Q: What are the two sequences?

A: The target is shikimate kinase: MAYVLVGFMGVGKTTIGNLLARKLGLKFIDIDEQIELEMNMKIKDIFEQYGETYFRTLEHNILKQHINMNIVLATGGGIIENPNNISLLKENKINIWVDTNINTVYNRIVNDVNRPNAMNKSFDAIKDLYFRRRSRYNEIAYISVNNDDELSDCVQEIHNFIIAEEGN

The starting design is a 77-residue minibinder: NMKEEKLKEIKSEALKLYDYALENKLSKEETTEILDKLEDLKEEVKELGVEPRQSIYLIGLIYDQIKDVIDYYGENQ

This is the structural model for those sequences.
């Protein structure tokens, strides 16, 4: 059973996931990175060449392959767009919703050239997507943590929760 | 178990309120009614007699997010 990180783009899931995996002594896998390795292409180029539907199929296959492993698994912001992924996530126990306020998210996104869905969007468009996705993150979440401040505090909060849960 | 099923129902109801607030322009009366319903749902979780820390926290996030949606779209009123 994986420790799965979900949340909107720009909330820091990959960094938090890597640090959490070190604390737990587990492997870390990022689904987007795994897709890039398997395709030998950047996410941006996969979207441009093959389209979003194709990417969502790759994403689902990687999630299905890894979700039952004892690992820390970081997901892309759009993981909840496919209902089949929501079904897989609902069967998993420890889904961690990493959240950040909309202004912080926007500033991180507009400065990141590697996020093709965000590069050409207005603040209002990013806000609409942010609010539209929150229901689904909340729906599959076991816990939520806020990453508005220090990353180390967020990682420690998640780690403390996991220790308390496993001690029961 | 019955407590876990009741928790799922409460969370589902809270998420429906969020989806409704996102899709509709709420009057002040509707806003008050929805926020009051969320407070009632939080009390239902407490009355189950478990330590549903995550359920109470996640429902509390829905409360705050409804307020944020209203504030965001309320500038256009």
């Amino acid at each position: 059973m994986a420790y799965v990180l979900v949340g909107f783009m720009g909330v820091g899931k990959t960094t938090i996931g890597n640090l959490l995996a070190r604390k737990l002594g587990l492997k870390f896998i990022d689904i987007d990175e795994q897709i890039e390795l398997e395709m030998n292409m950047k996410i941006k180029d996969i979207f441009e060449q093959y389209g979003e539907t194709y990417f969502r199929t790759l994403e689902h296959n990687i999630l299905k392959q890894h979700i039952n492993m004892n690992i820390v698994l970081a997901t892309g912001g759009g993981i909840i767009e496919n209902p089949n992924n929501i079904s897989l996530l609902k069967e998993n126990k420890i889904n961690i919703w990493v959240d950040t306020n909309i202004n912080t998210v926007y500033n991180r996104i507009v400065n990141d050239v590697n996020r093709p869905n965000a590069m050409n969007k207005s603040f209002d468009a990013i806000k609409d997507l942010y609010f539209r996705r929150r229901s689904r993150y909340n729906e599959i979440a076991y816990i939520s943590v806020n990453n508005d401040d220090e990353l180390s505090d967020c990682v420690q909060e998640i780690h403390n929760f996991i220790i308390a849960e496993e001690g029961n | 178990n019955m407590k876990e099923e009741k928790l799922k129902e409460i969370k589902s109801e809270a998420l429906k309120l969020y989806d409704y607030a996102l899709e509709n322009k709420l009057s002040k009366e509707e806003t008050t009614e929805i926020l009051d319903k969320l407070e009632d749902l939080k009390e239902e979780v407490k009355e189950l007699g478990v330590e549903p820390r995550q359920s109470i926290y996640l429902i509390g996030l829905i409360y705050d997010q409804i307020k944020d949606v209203i504030d965001y779209y309320g500038e256009n009123q």

Q: Where does the binder sit?

A: Its first and third helices lie against a helical stretch of the target that includes K127, F131, S135, N138 and E139, and reach the neighboring loop and strand around Y142 and S144. All structures and outcomes here are computed predictions, with no experimental check.

Q: What does R to A at position 53 of the binder do?

A: Predicted binding is about unchanged, and the starting design stays. R53, in the third helix, rests against the target's F161. Alanine gives up that contact, while the binder's Q54 gains a hydrogen bond to the target's E165. The long arginine seems dispensable.

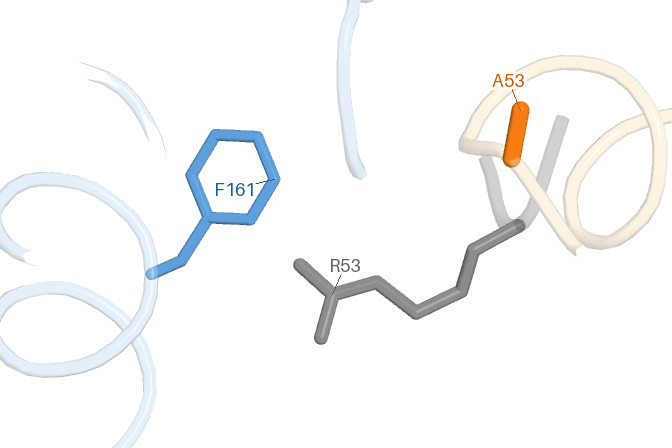
R to A at position 53 near the target's F161, with the old side chain gray, the new one orange and target residues blue. In every panel, a dashed line is a polar contact in that particular model; the text counts only contacts that most of the models share.

Q: And E to K at position 51?

A: The modelled interaction gets stronger, and this mutant becomes the best design so far. Neither residue has a steady target contact from this loop, and the binder's K11 and Q54 each lose one. The charge reversal might act at a distance, but the contacts don't explain the gain.

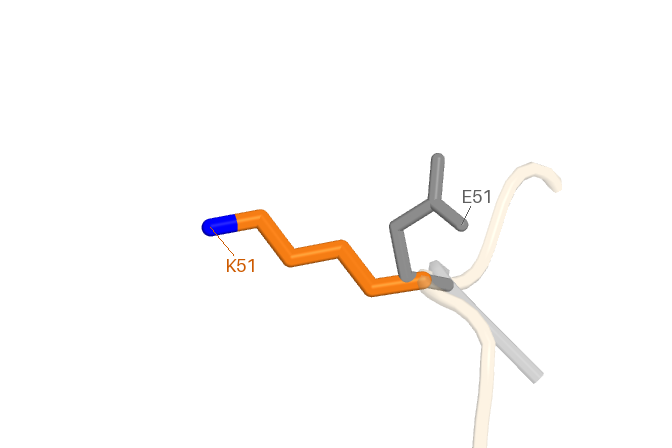
E to K at position 51, with the old binder overlaid on the new pose and no target residue near enough to draw.

Q: What about D to E at position 36, Q to R at position 54 and Y to N at position 72 together?

A: That mutant is predicted to bind far worse and is dropped. Position 36, in the second helix, is off the interface. In the third helix, R54 trades glutamine's contact with the target's I143 for packing and a backbone hydrogen bond at Y142. N72 still touches the target's K127 and F131, but without an aromatic ring. The blame can't be assigned from this mutant alone.

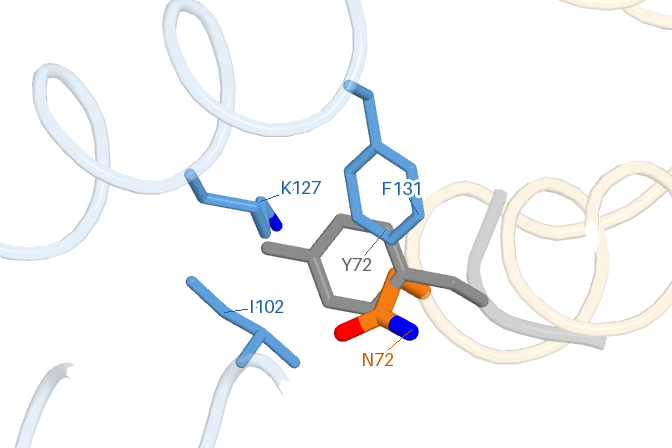
Y to N at position 72 beside the target's I102, K127 and F131, with the old binder overlaid on the new pose.

Q: How do R to A at position 53, Q to R at position 54 and K to L at position 67 fare?

A: They score below the best design so far and are not kept. R54 again leaves the target's I143 to pack against Y142 and hydrogen bond with it. Positions 53 and 67, also in the third helix, have no steady target contact before or after, so the cause is unclear.

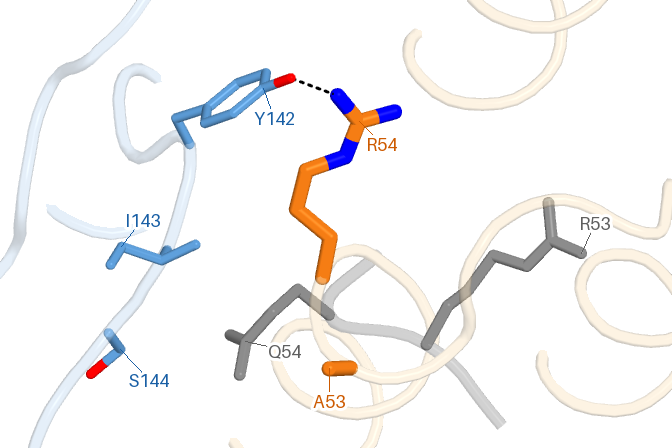
Q to R at position 54 and R to A at position 53, with the target's Y142, I143 and S144.

Q: Suppose L to I at position 15 accompanies R to A at position 53 and Q to R at position 54?

A: This combination is predicted to strengthen binding, and all three substitutions carry forward. In the first helix, L15 lies against the target's S135 and E139, whereas the branched I15 meets N138 and E139. A53 only grazes the target. R54 keeps glutamine's contact with the target's I143 and adds packing and hydrogen bonds at Y142, which suits a long side chain with a polar tip. Since the previous mutant shares two of these substitutions, I15 may help or L67 may hurt, but neither is isolated.

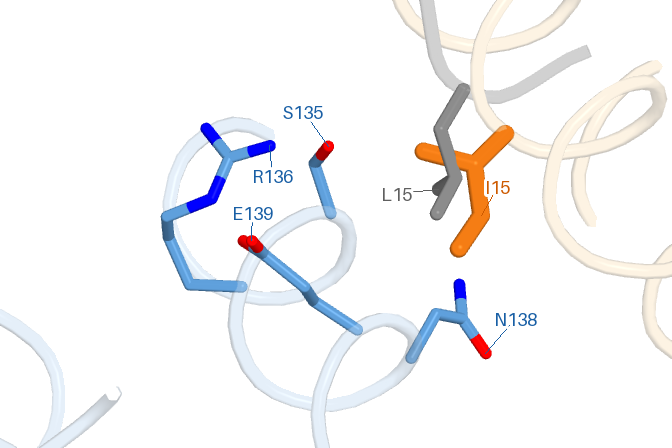
L to I at position 15, with the target's S135, R136, N138 and E139.

Q: What does Y to N at position 72 do alone?

A: It is computed to be highly unfavorable, so tyrosine stays. Its ring lies against the target's I102, K127 and F131, while the short, polar asparagine only brushes the latter two. Lost coverage of this largely nonpolar patch is the likely cost, and may also account for the earlier mutant containing N72.

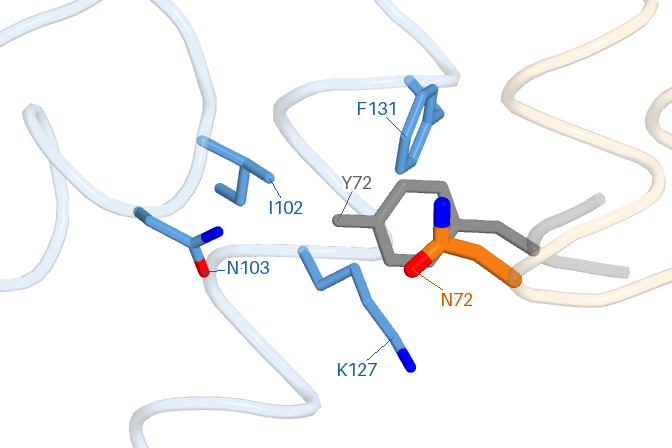
Y to N at position 72, with the target's I102, N103, K127 and F131.

Q: How about I to T at position 15, L to F at position 22 and Q to A at position 65?

A: Predicted binding is much weaker, and none is kept. The mutant has no reliable placement on the target, so its contacts are unknown. Beforehand, I15 meets the target's N138 and E139, and L22, further along the first helix, meets F131. The binder's Q65, in the third helix, lies against W97 and R134 and hydrogen bonds to N138. Shrinking two side chains and enlarging another could spoil the fit in several ways.

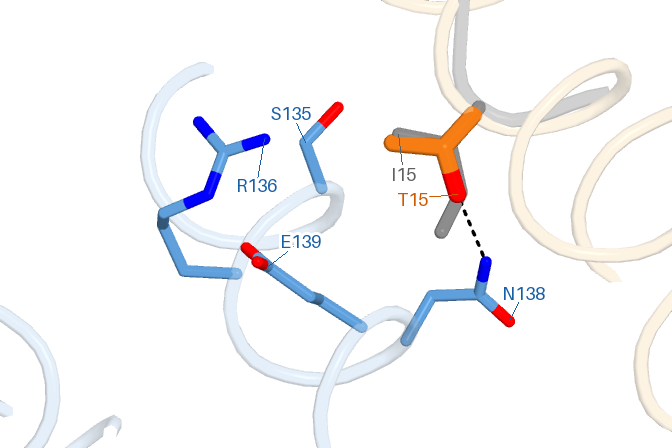
I to T at position 15, with the target's S135, R136, N138 and E139.

Q: And I to E at position 15?

A: The modelled interaction gets much weaker, and isoleucine remains. Glutamate forms hydrogen bonds to the target's N138 and the backbone of E139, but also brings its negative charge close to that of E139. Repulsion and the loss of a nonpolar side chain probably outweigh the new bonds.

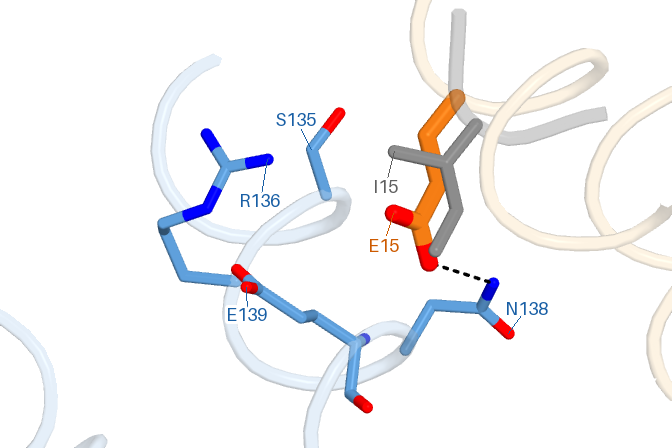
I to E at position 15, with the target's S135, R136, N138 and E139.

Q: What comes of M to E at position 2, Y to F at position 18 and Q to L at position 65?

A: The mutant scores far below the best design so far and is discarded, with no dependable pose to inspect. M2, at the start of the first helix, has no steady target contact. Y18, in the same helix, hydrogen bonds to the backbone of the target's F131, and Q65 to the target's N138. Phenylalanine and leucine lack the polar groups for such bonds, a plausible cause, though no substitution is isolated.

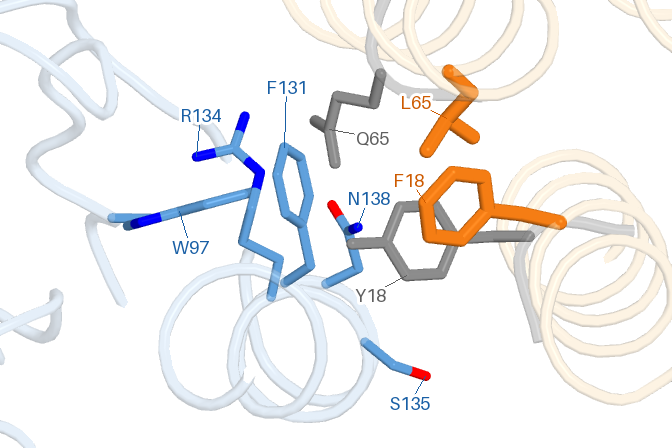
Y to F at position 18 and Q to L at position 65, overlaid on the earlier design's pose, with the target's W97, F131, R134, S135 and N138.

Q: What happens with Y to L at position 72?

A: It is predicted to bind far worse and is set aside. Leucine keeps the contact with the target's K127 but loses I102 and F131. Being nonpolar is apparently not enough here, and the reach and flat face of the ring seem to matter.

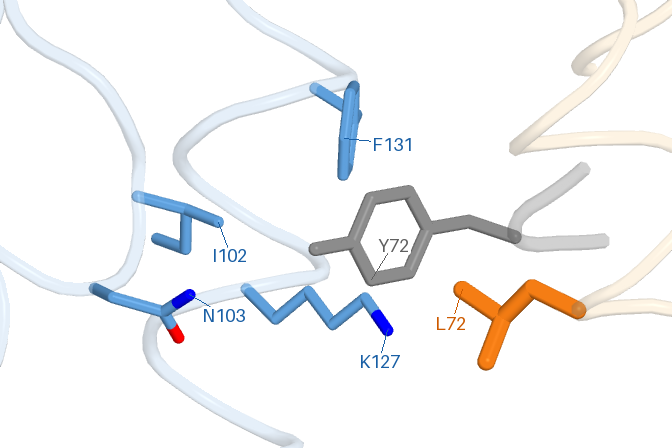
Y to L at position 72, with the target's I102, N103, K127 and F131.

Q: And L to I at position 38?

A: This is computed to be favorable and joins the best design so far. Neither side chain has a steady target contact from the second helix. Elsewhere some contacts go and others appear, including the binder's I62 against the target's N138. A small adjustment of the binder's helices is possible, but the contacts offer no clear explanation.

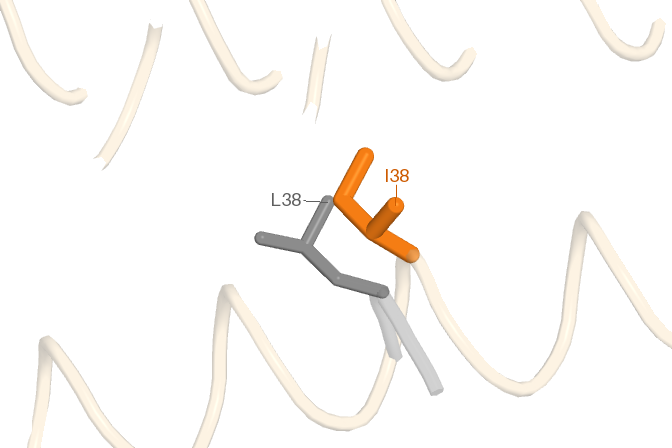
L to I at position 38, with no target residue near enough to draw.

Q: What does D to Y at position 68 give?

A: Much weaker predicted binding, so aspartate stays. Both residues lie against the target's F131 from the third helix, but with tyrosine the binder's Q65 loses its contact with W97 and its hydrogen bond to N138. The bulky ring may unsettle the neighboring fit, or the negative charge may be missed near the target's K127 and R134.

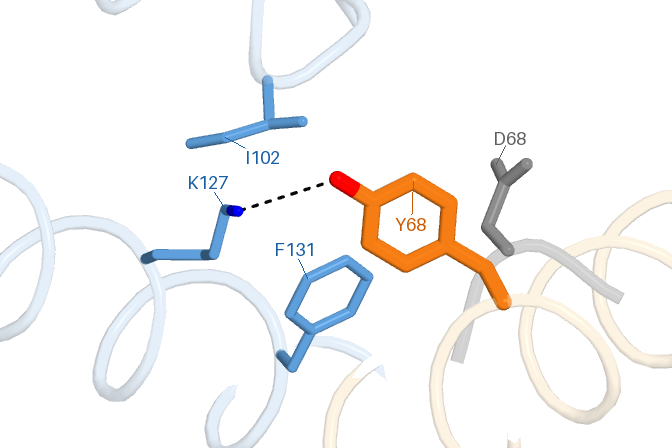
D to Y at position 68, with the target's I102, K127 and F131.

Q: How does L to M at position 58 fare?

A: It is predicted to bind better and is carried forward. From the third helix, leucine touches the target's I143, and methionine reaches S144 as well. The binder's adjacent Y57 gains packing on I143 and a hydrogen bond to the backbone of S144. A flexible, unbranched side chain may let the helix settle against this strand.

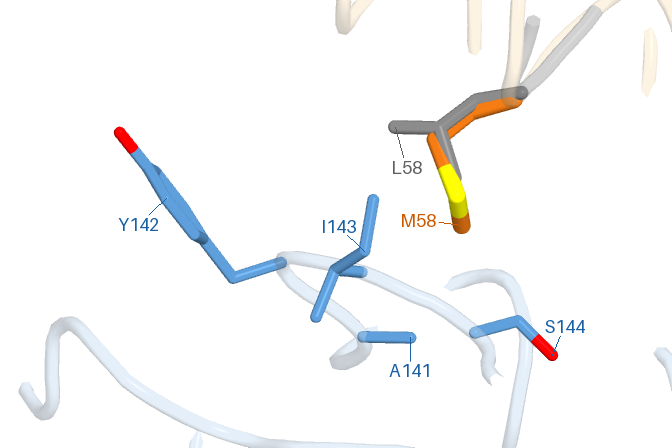
L to M at position 58, with the target's A141, Y142, I143 and S144.

Q: What about I to R at position 62?

A: That substitution is predicted to weaken binding greatly and is rejected. I62, in the third helix, sits against the target's N138. With arginine the binder shifts, the new side chain only skims the target's N146, and the binder's Y57 and M58 lose their contacts with S144. A long, charged residue seems a poor fit for this spot.

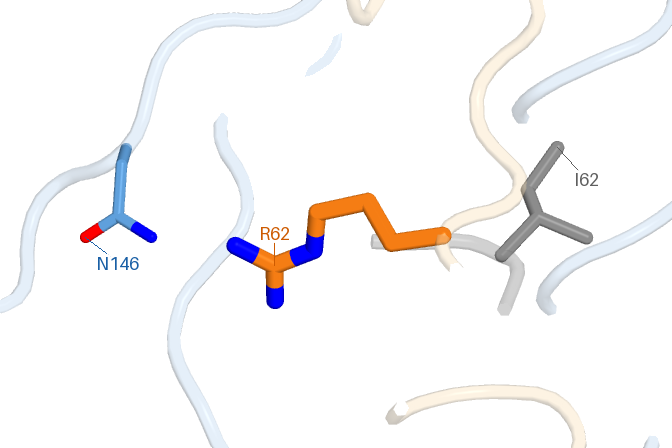
I to R at position 62 near the target's N146, with the old binder overlaid on the new pose.

Q: What does Y to N at position 72 do in the present design?

A: The modelled interaction gets weaker, though less sharply than before, and tyrosine is retained. Here the ring touches the target's I102, F123, K127 and F131. N72 keeps the last two and adds a hydrogen bond to K127 through its own backbone, while the binder's D68 gains a salt bridge to R134. These apparently don't replace the lost nonpolar contacts.

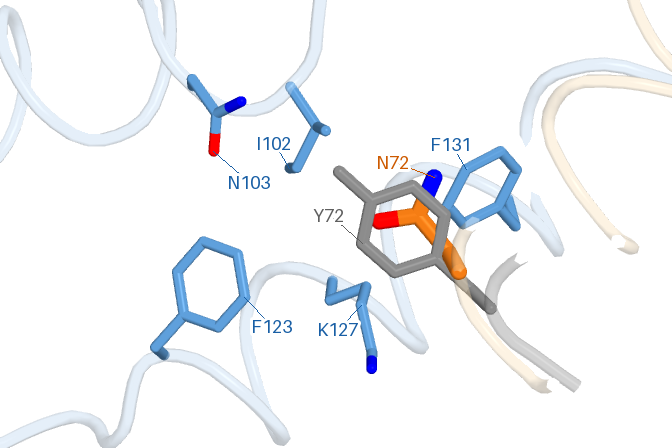
Y to N at position 72, with the target's I102, N103, F123, K127 and F131.

Q: And E to K at position 47?

A: It scores about level with the best design so far and is not adopted. Neither residue has a steady target contact from the second helix. Compared with position 51, this suggests that added positive charge doesn't help everywhere.

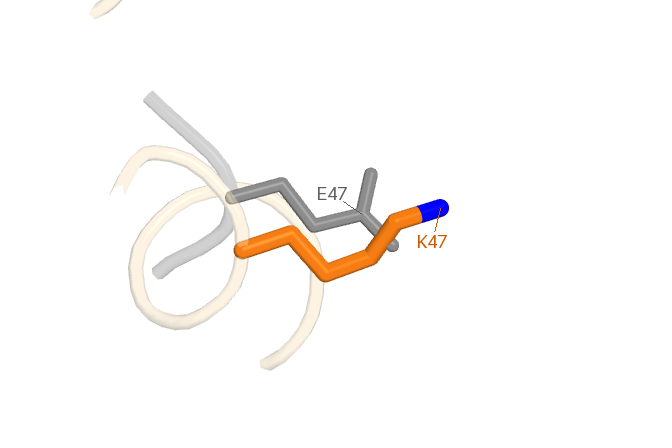
E to K at position 47, with no target residue near enough to draw.

Q: What follows from I to A at position 62?

A: The mutant is predicted to bind much worse, so isoleucine stays. Alanine loses the contact with the target's N138, and the binder's Y57 loses its hold on I143 and S144. Taken with arginine, this suggests the position needs a medium-sized nonpolar side chain to seat the helix.

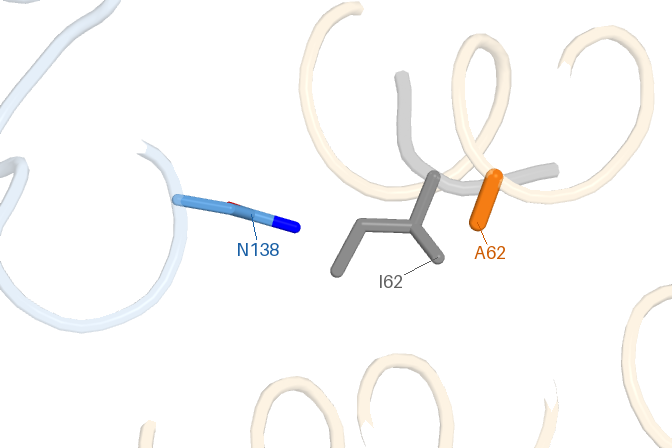
I to A at position 62, with the target's N138.

Q: And K to A at position 25?

A: Predicted binding is essentially the same, and lysine is kept. This binder loop position has no steady target contact with either residue, which fits the lack of effect.

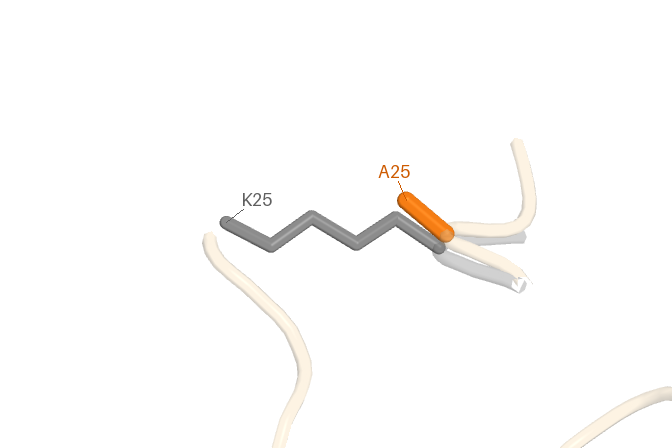
K to A at position 25, with no target residue near enough to draw.

Q: Which design is best overall?

A: The one combining L to I at position 15, L to I at position 38, E to K at position 51, R to A at position 53, Q to R at position 54 and L to M at position 58. It is predicted to bind far better than the starting design, with a confidently modelled interface.

Its sequence is: NMKEEKLKEIKSEAIKLYDYALENKLSKEETTEILDKIEDLKEEVKELGVKPARSIYMIGLIYDQIKDVIDYYGENQ

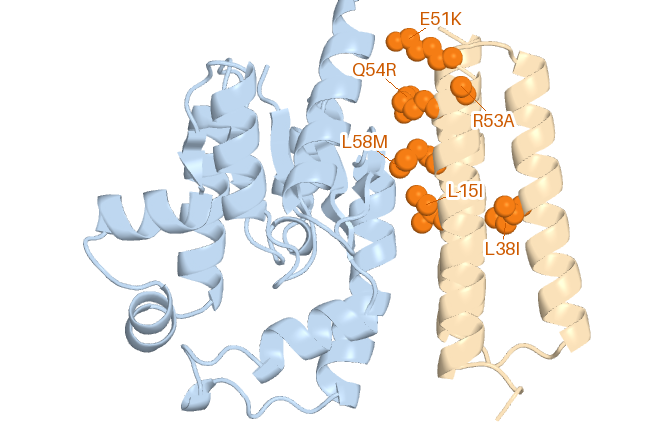
The final complex, with the target pale blue, the binder pale orange and side chains that differ from the start as orange spheres.

Q: What does this target want from a binder?

A: The predictions favor a large aromatic side chain at binder position 72, covering the target's I102, F123, K127 and F131, with the binder's L22, D68, V69 and Y73 also gathered around F131. In the middle of the site they favor medium-sized nonpolar residues at positions 15 and 62, against the target's N138 and E139. Along the target's Y142 to S144, they favor a flexible methionine at 58, with Y57 and R54 supplying packing and hydrogen bonds, although R54 is never tested alone.

The binder's Y18 and Q65 also make hydrogen bonds that look worth preserving, on the weaker evidence of combined substitutions. K51 and I38 are favored for reasons the contacts leave open. The predictions argue against asparagine or leucine at 72, a negative charge at 15, a bulky ring at 68, and either a tiny or a long, charged side chain at 62.